User: How does this nanobody sit on its target, a bacterial transcription elongation factor GreA/GreB C-terminal domain-containing protein?

Target: MKSNLIARLKNEYDKLKKELDEKRFSLGEADSGKESRFPTQRVELESRIKYLEDKVYEIKQRIEETETLPHVFNDAVNIGSIVTIEYDNEEMTFLLVPLYGNYTDNVLSINSPLGKAILNRKVADDFETVLDGTNKMLKIVGIK

Starting nanobody: EVQLVESGGGLVQAGGSLRLSCVASGITSSLDGMAWYRQPPGNERDWVATIDDSGTLYADSVKGRFTVSRDNAKNTLYLQMNSLEPEDTATYYCWDMGRLIWGQGTLVTVSS

Backbone model:
Amino acid sequence: MKSNLIARLKNEYDKLKKELDEKRFSLGEADSGKESRFPTQRVELESRIKYLEDKVYEIKQRIEETETLPHVFNDAVNIGSIVTIEYDNEEMTFLLVPLYGNYTDNVLSINSPLGKAILNRKVADDFETVLDGTNKMLKIVGIK
Amino acid sequence: EVQLVESGGGLVQAGGSLRLSCVASGITSSLDGMAWYRQPPGNERDWVATIDDSGTLYADSVKGRFTVSRDNAKNTLYLQMNSLEPEDTATYYCWDMGRLIWGQGTLVTVSS
């Protein structure tokens, strides 16, 4: 789970970083004067560069926090755990991380409401928690 | 309190298309991970698609025919369903993965 996630994130980083470098080069060409007659193109480049900078920064942070996850040796949900929970007959499995959660990668932040609810819980705990003002009965099915 | 309300279901002929919407109300922050599930008559719920800021995932049975998208400014999740088959007949539910909230469902019936 961790190694596949890191590989995907590094691929995405490389693709976005390449595009960022290309757009920064294009902006430098526009600033040389001859392209100033097209201010819409400059605004579009600047906007795209800002978006790419933010995305590249975020992916880099996700890679770093995933690479530095502790190895989990206890029977309670903690940072670095791969936890399976059950709600309403649906099982969900997450890698628990400090900051950057992502549901399409099965990564859950401890700062999210669901992450906070399951932290320190143990296998076979049925427990009640409040999510967005509503009581929920959750079960920890497995921790790895 | 957050509520999810689906719409856009109905009766459609095989090969047809429908677009489902799921509007989230009572949200104080943006949507995060959202999913579509469906429950065929007399059967269990099946996962259809998931979307978040990083991308989308699809069940094999709908890949290439269905597209999930969202409009964060309107707190609305969409499911575009093309090339519908009778096996797609189900009640479709949106699901907020972080809040563990189901919508009420919208019925899609695909006739042969």
């Amino acid at each position: 789970m961790k190694s596949n996630l890191i590989a995907r994130l590094k691929n995405e980083y490389d693709k976005l970083k390449k595009e960022l470098d290309e757009k920064r080069f294009s902006l430098g060409e526009a600033d040389s004067g001859k392209e100033s007659r097209f201010p819409t193109q400059r605004v579009e480049l600047e906007s795209r560069i800002k978006y790419l900078e933010d995305k590249v920064y975020e992916i880099k942070q996700r890679i770093e926090e995933t690479e530095t996850l502790p190895h989990v040796f206890n029977d309670a949900v903690n940072i670095g755990s791969i936890v399976t929970i059950e709600y309403d007959n649906e099982e969900m499995t997450f890698l628990l991380v400090p900051l950057y959660g992502n549901y399409t990668d099965n990564v859950l932040s401890i700062n999210s409401p669901l992450g906070k609810a399951i932290l320190n819980r143990k296998v076979a705990d049925d427990f009640e928690t409040v999510l967005d003002g509503t009581n929920k009965m959750l079960k920890i099915v497995g921790i790895k | 309190e957050v509520q999810l309300v689906e719409s856009g279901g109905g009766l459609v002929q095989a090969g047809g298309s429908l677009r489902l919407s799921c509007v989230a109300s009572g949200i104080t922050s943006s949507l995060d991970g959202m999913a579509w599930y469906r429950q065929p008559p007399g059967n269990e719920r099946d996962w259809v698609a998931t979307i978040d800021d990083s991308g989308t995932l699809y069940a094999d049975s709908v890949k290439g025919r269905f597209t999930v998208s969202r409009d964060n400014a309107k707190n609305t999740l969409y499911l575009q369903m093309n090339s519908l088959e009778p096996e797609d007949t189900a009640t479709y539910y949106c699901w907020d993965m972080g809040r563990l909230i189901w919508g009420q469902g919208t019925l899609v019936t695909v006739s042969s």

Expert: All structures and outcomes here are computed rather than measured, so real binding may differ. Numbering runs sequentially along each chain, not by an antibody scheme.

The binder's CDR2 lies along target N102, Y103 and T104, while binder D32 and M97 also meet Y103. In CDR3, W95 and L100 cover a hydrophobic target patch formed by Y87, M92, L131 and L138. Framework R45 forms salt bridges with target D88 and E90. This design is the first baseline, the running best on which each mutant is built and judged.

User: How would binding shift if the binder took on G to Y at position 33?

Expert: It would probably weaken sharply. G33 in CDR1 only grazes target Y103, and the mutant has no reliable pose. A ring may not fit where glycine has no side chain.

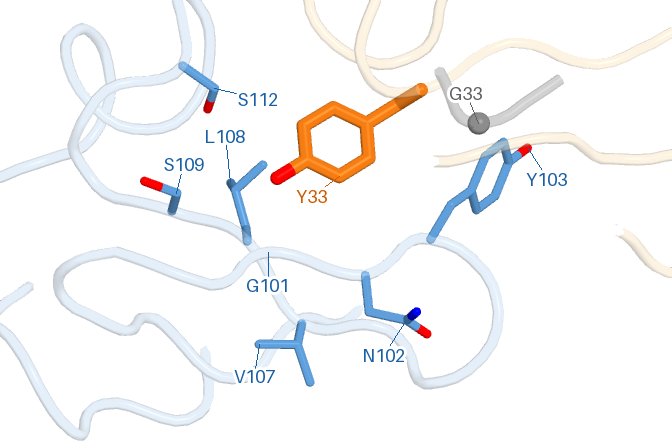
G to Y at position 33, with the old residue gray, the new one orange and target residues, including N102 and Y103, blue. Only one of the repeated predictions is pictured each time, with dashes for its possible hydrogen bonds; some don't hold up in repeat predictions, and the text doesn't count them.

User: Which direction does binding move with S to D at position 54 and G to S at position 55?

Expert: Upward, in the prediction. In CDR2, S54 hydrogen-bonds to target N102, whereas D54 reaches a target helix, hydrogen-bonding to Y51 and forming a salt bridge with K55. Binder S55 rests against target T104, which glycine only skims, and binder D53 also pairs with K55, although D32 and D52 lose some contacts. Acidic side chains plausibly suit that lysine, but neither edit can take sole credit. Both enter the baseline.

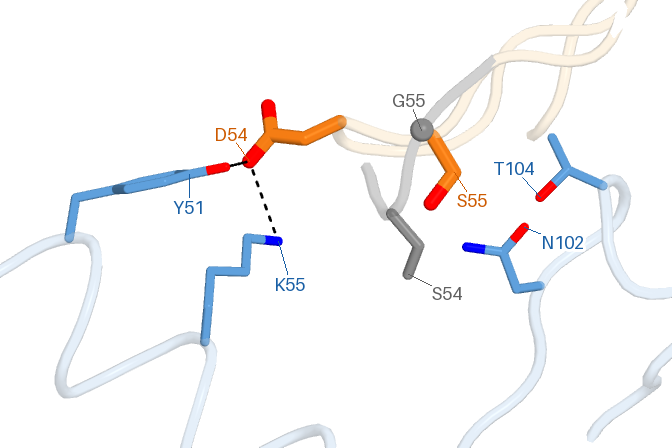
S to D at position 54 and G to S at position 55 near target Y51, K55, N102 and T104, with the old binder overlaid on the new pose.

User: Up, down or flat: how does R to F at position 99 affect binding?

Expert: Far down, by prediction. R99 in CDR3 forms a salt bridge with target D132, which phenylalanine cannot do. That may be why the mutant cannot be placed confidently.

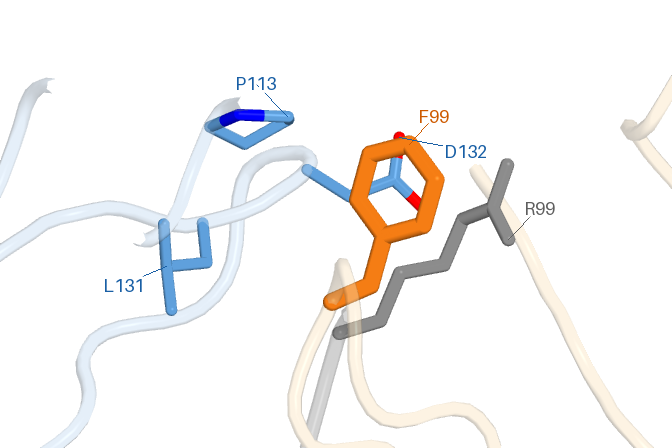
R to F at position 99 near target P113, L131 and D132.

User: Might D to N at position 32 with G to Y at position 33 bind more poorly?

Expert: Yes, much poorer binding is expected. Both CDR1 positions only brush target Y103 in the baseline, and no dependable pose emerges. Removing the neighboring charge does not rescue the tyrosine.

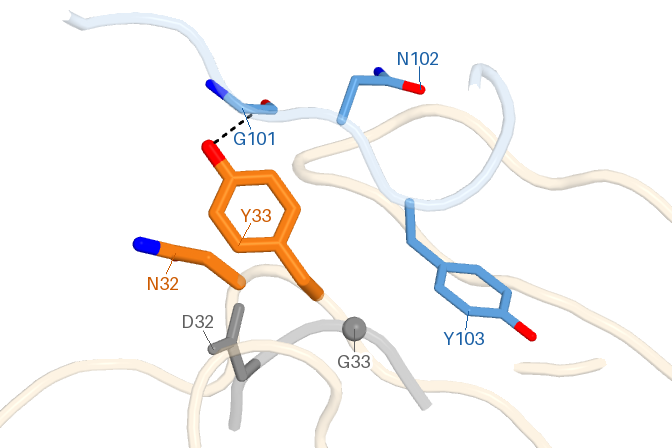
D to N at position 32 and G to Y at position 33 near target G101, N102 and Y103.

User: How would binding shift with I to L at position 51 and G to H at position 98?

Expert: It would likely weaken greatly. Binder I51 in CDR2 skims target T104, and G98 in CDR3 skims target Y103, L114 and L131. The mutant's placement is uncertain, and these faint contacts do not reveal which edit is responsible.

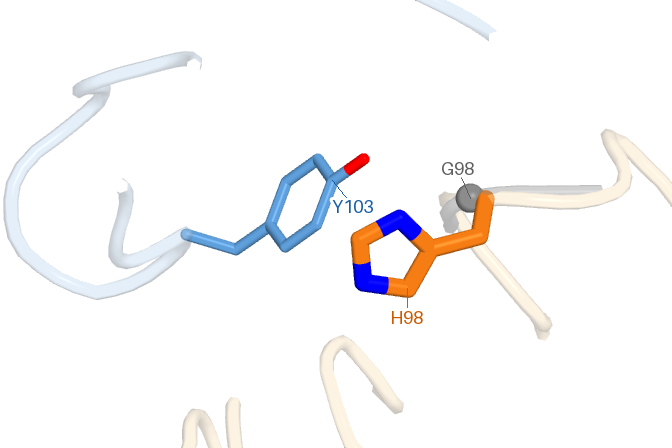
G to H at position 98 near target Y103, overlaid on the baseline pose.

User: Which way does binding move with L to I at position 100?

Expert: Steeply downward, as modelled. L100 in CDR3 nestles against target Y87, M92, L131 and L138, with a backbone hydrogen bond to K136. The mutant finds no convincing pose. Isoleucine is also hydrophobic but branches closer to the backbone, so shape probably matters here.

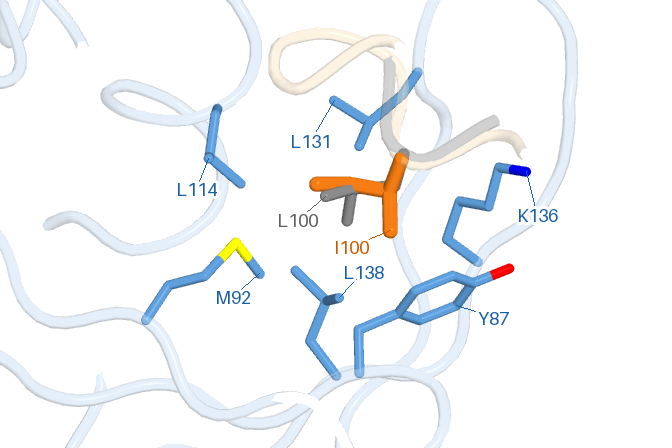
L to I at position 100 near target Y87, M92, L131 and L138, overlaid on the baseline pose.

User: Up, down or flat for D to Y at position 54?

Expert: Down, by a large predicted margin. Binder Y54 lies against target E58 and N102, giving up aspartate's hydrogen bond to Y51 and salt bridge with K55. Binder D52 gains hydrogen bonds to target T104, but binder R45 loses its salt bridge with D88. The ring seems a poor substitute for the charge pairing.

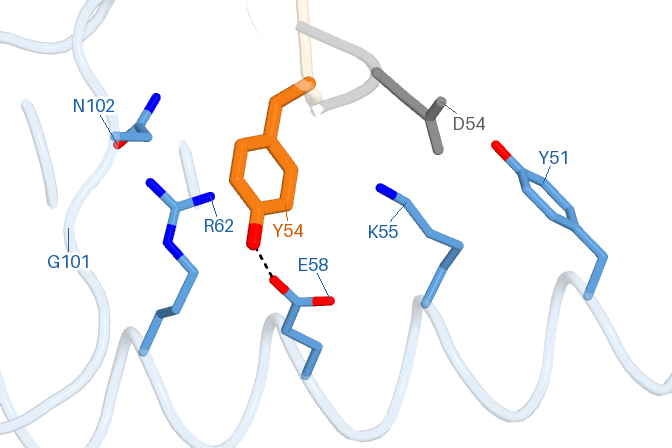
D to Y at position 54 near target Y51, K55, E58 and N102.

User: Might G to T at position 33 bind more poorly?

Expert: Yes, far poorer binding is expected. Glycine's light touch on target Y103 gives way to an unresolved pose. Even a modest side chain hurts, suggesting tight space or a backbone shape that needs glycine.

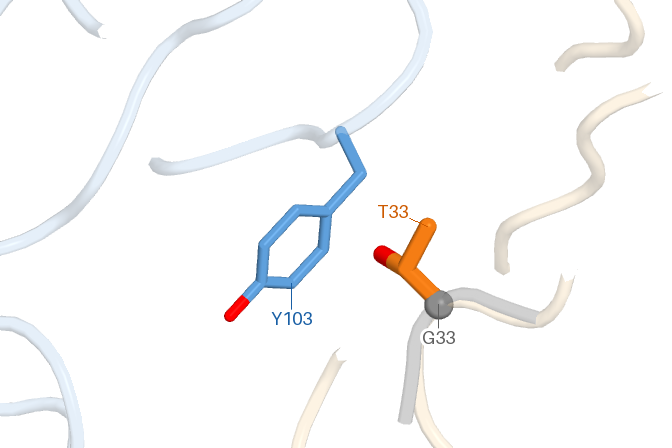
G to T at position 33 near target Y103, overlaid on the baseline pose.

User: How would binding respond to L to F at position 57?

Expert: It would probably fall sharply. L57 in CDR2 only grazes target T104 in this baseline, yet the mutant has no trustworthy pose. So slight a contact does not explain the loss.

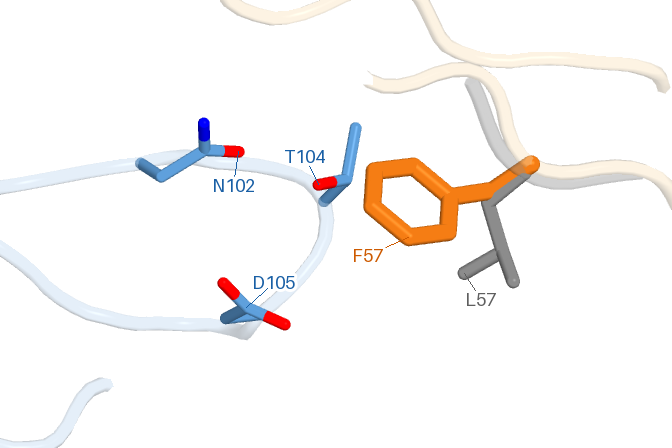
L to F at position 57 near target N102, T104 and D105, overlaid on the baseline pose.

User: Where does binding go with G to R at position 33 and L to Y at position 57?

Expert: Far downward, in the prediction. The original residues brush target Y103 and T104 respectively, and the mutant cannot be positioned reliably. Added bulk at either site could be responsible.

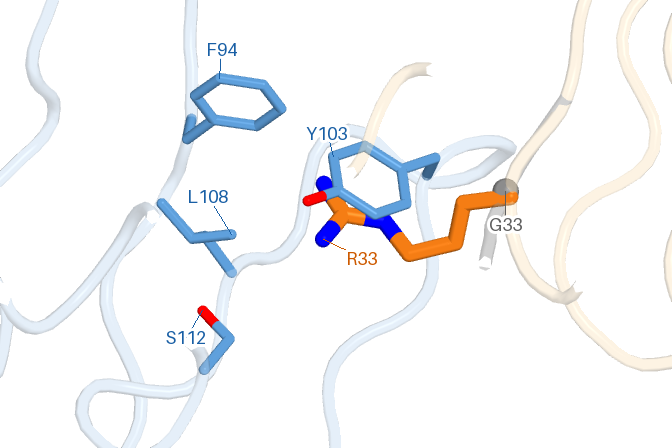
G to R at position 33 near target F94, Y103, L108 and S112, overlaid on the baseline pose.

User: Up, down or flat for W to E at position 95?

Expert: Down, as computed. W95 in CDR3 lies against target M92, whereas E95 forms a salt bridge with target R48 in a different pose. That pairing apparently does not make up for the original hydrophobic fit.

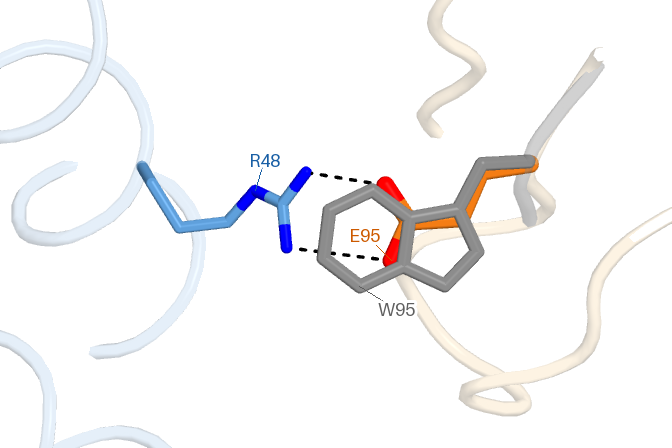
W to E at position 95 near target R48, with the old binder overlaid on the new pose.

User: Might G to F at position 33 weaken binding?

Expert: Yes, a large drop is expected. The baseline's glancing contact with target Y103 again gives way to an uncertain pose. Phenylalanine lacks tyrosine's hydroxyl, so that group is unlikely to be the problem.

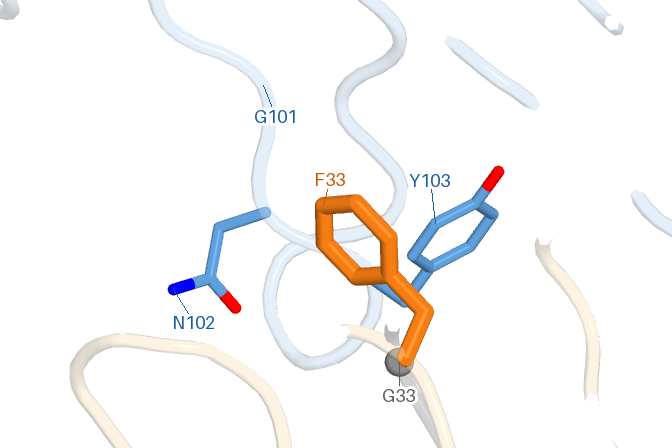
G to F at position 33 near target G101, N102 and Y103, overlaid on the baseline pose.

User: How would binding shift with G to D at position 98?

Expert: It would probably strengthen. Where glycine hardly reaches the target, binder D98 hydrogen-bonds to Y103, presses against Y103 and P113, and forms a backbone-to-backbone hydrogen bond with L114. Binder L100 also gains contact with L114. Aspartate may seat CDR3 more closely by giving the tyrosine a polar partner. This edit joins the baseline.

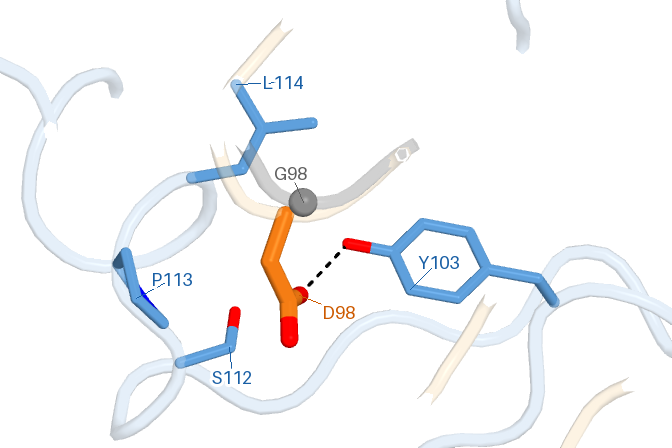
G to D at position 98 near target Y103, P113 and L114.

User: Which direction does binding move with D to K at position 98?

Expert: Sharply downward, by prediction, with no credible pose. Lysine is longer, oppositely charged and unable to accept a hydrogen bond at its tip, so it probably cannot reproduce aspartate's fit against target Y103 and P113.

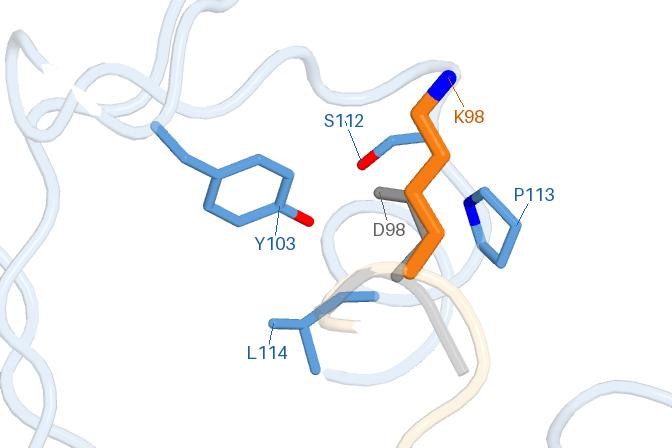
D to K at position 98 near target Y103, P113 and L114, overlaid on the baseline pose.

User: Up, down or flat for D to Y at position 53 with S to T at position 55?

Expert: Down, as modelled. Binder D53 forms a salt bridge with target K55, despite lying near the like-charged E58, while Y53 only grazes K55. Binder T55 keeps serine's contact with target T104. The lost bridge is the likelier cause, though the edits are not separated.

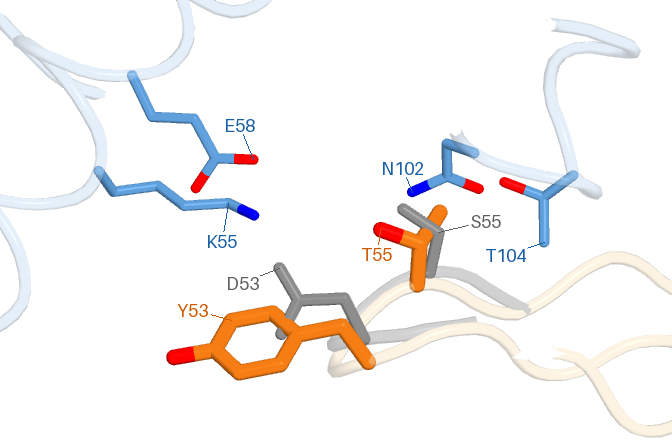
D to Y at position 53 and S to T at position 55 near target K55, E58 and T104.

User: Might D to G at position 53 with D to W at position 54 bind more poorly?

Expert: Yes, poorer binding is expected. Binder G53 makes no lasting contact, while W54 spreads over the target's Y51, D54, K55 and E58, and binder S55 gains a hydrogen bond to N102. These gains apparently cannot replace the salt bridges to target K55 and the hydrogen bond to Y51.

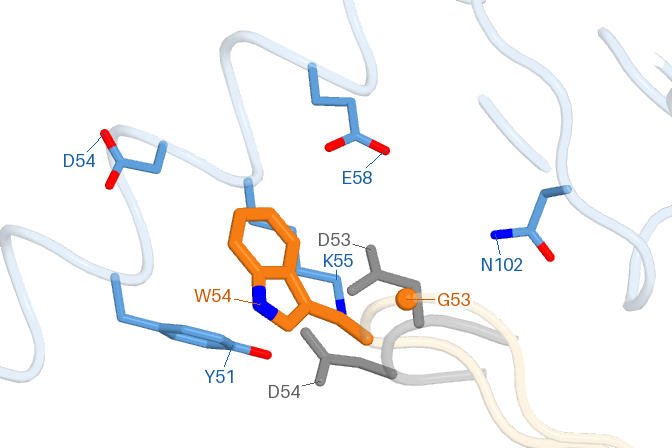
D to G at position 53 and D to W at position 54 near target Y51, D54, K55 and E58.

User: How would binding change with L to Y at position 57 and I to Q at position 101?

Expert: It would likely weaken greatly. Binder L57 rests on target T104, and I101 in CDR3 brushes target D132 and K136. No reliable pose emerges. This echoes phenylalanine at 57, but the glutamine may contribute too.

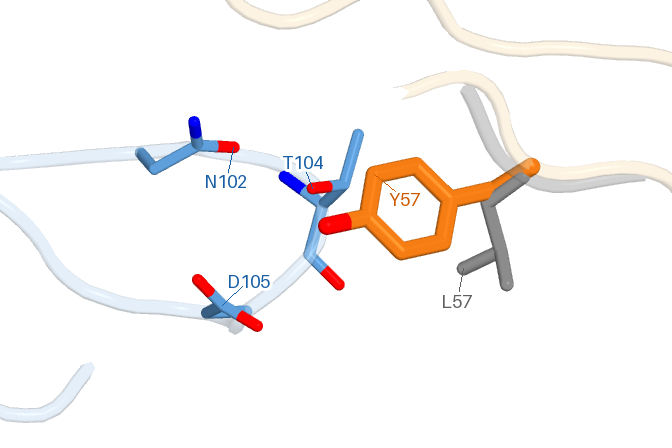
L to Y at position 57 near target N102, T104 and D105, overlaid on the baseline pose.

User: Which way does binding move with I to Y at position 101?

Expert: Nowhere much; it is predicted to stay about flat. Isoleucine skims target D132 and K136, and tyrosine skims only K136, so neither seems to contribute much. The baseline keeps I101.

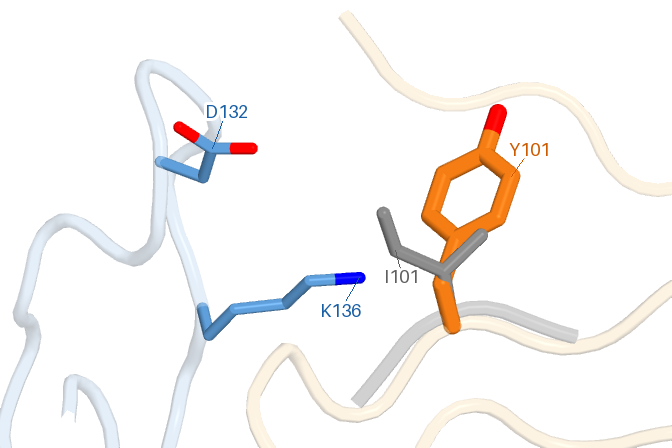
I to Y at position 101 near target D132 and K136.

User: Which design comes out best overall?

Expert: The one carrying S to D at position 54, G to S at position 55 and G to D at position 98. It is predicted to bind far better than the start, with a confidently modelled interface.

Final nanobody: EVQLVESGGGLVQAGGSLRLSCVASGITSSLDGMAWYRQPPGNERDWVATIDDDSTLYADSVKGRFTVSRDNAKNTLYLQMNSLEPEDTATYYCWDMDRLIWGQGTLVTVSS

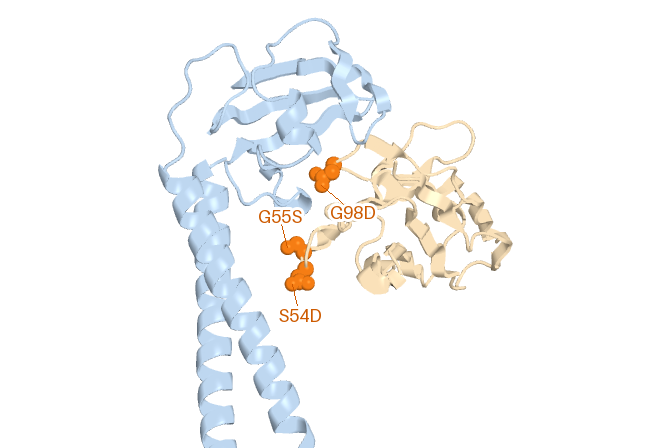
The whole final complex, with the target pale blue, the binder pale orange and side chains that differ from the start as orange spheres.

User: What does this target want from a binder?

Expert: The predictions favor an acidic CDR2, with D53 and D54 facing target K55, D54 hydrogen-bonding to Y51, and a small S55 against T104. In CDR3, they favor aspartate at 98 beside target Y103, a positive R99 opposite D132, and hydrophobic W95 and L100 on the patch around Y87, with leucine's particular shape at 100. Framework R45 pairs with target D88 and E90, though no mutant tests it.

They also favor keeping glycine at binder position 33, while position 101 tolerates tyrosine. They disfavor aromatic rings at 57, a negative charge at 95, lysine at 98, and trading the charge pairs at 53, 54 or 99 for aromatic bulk.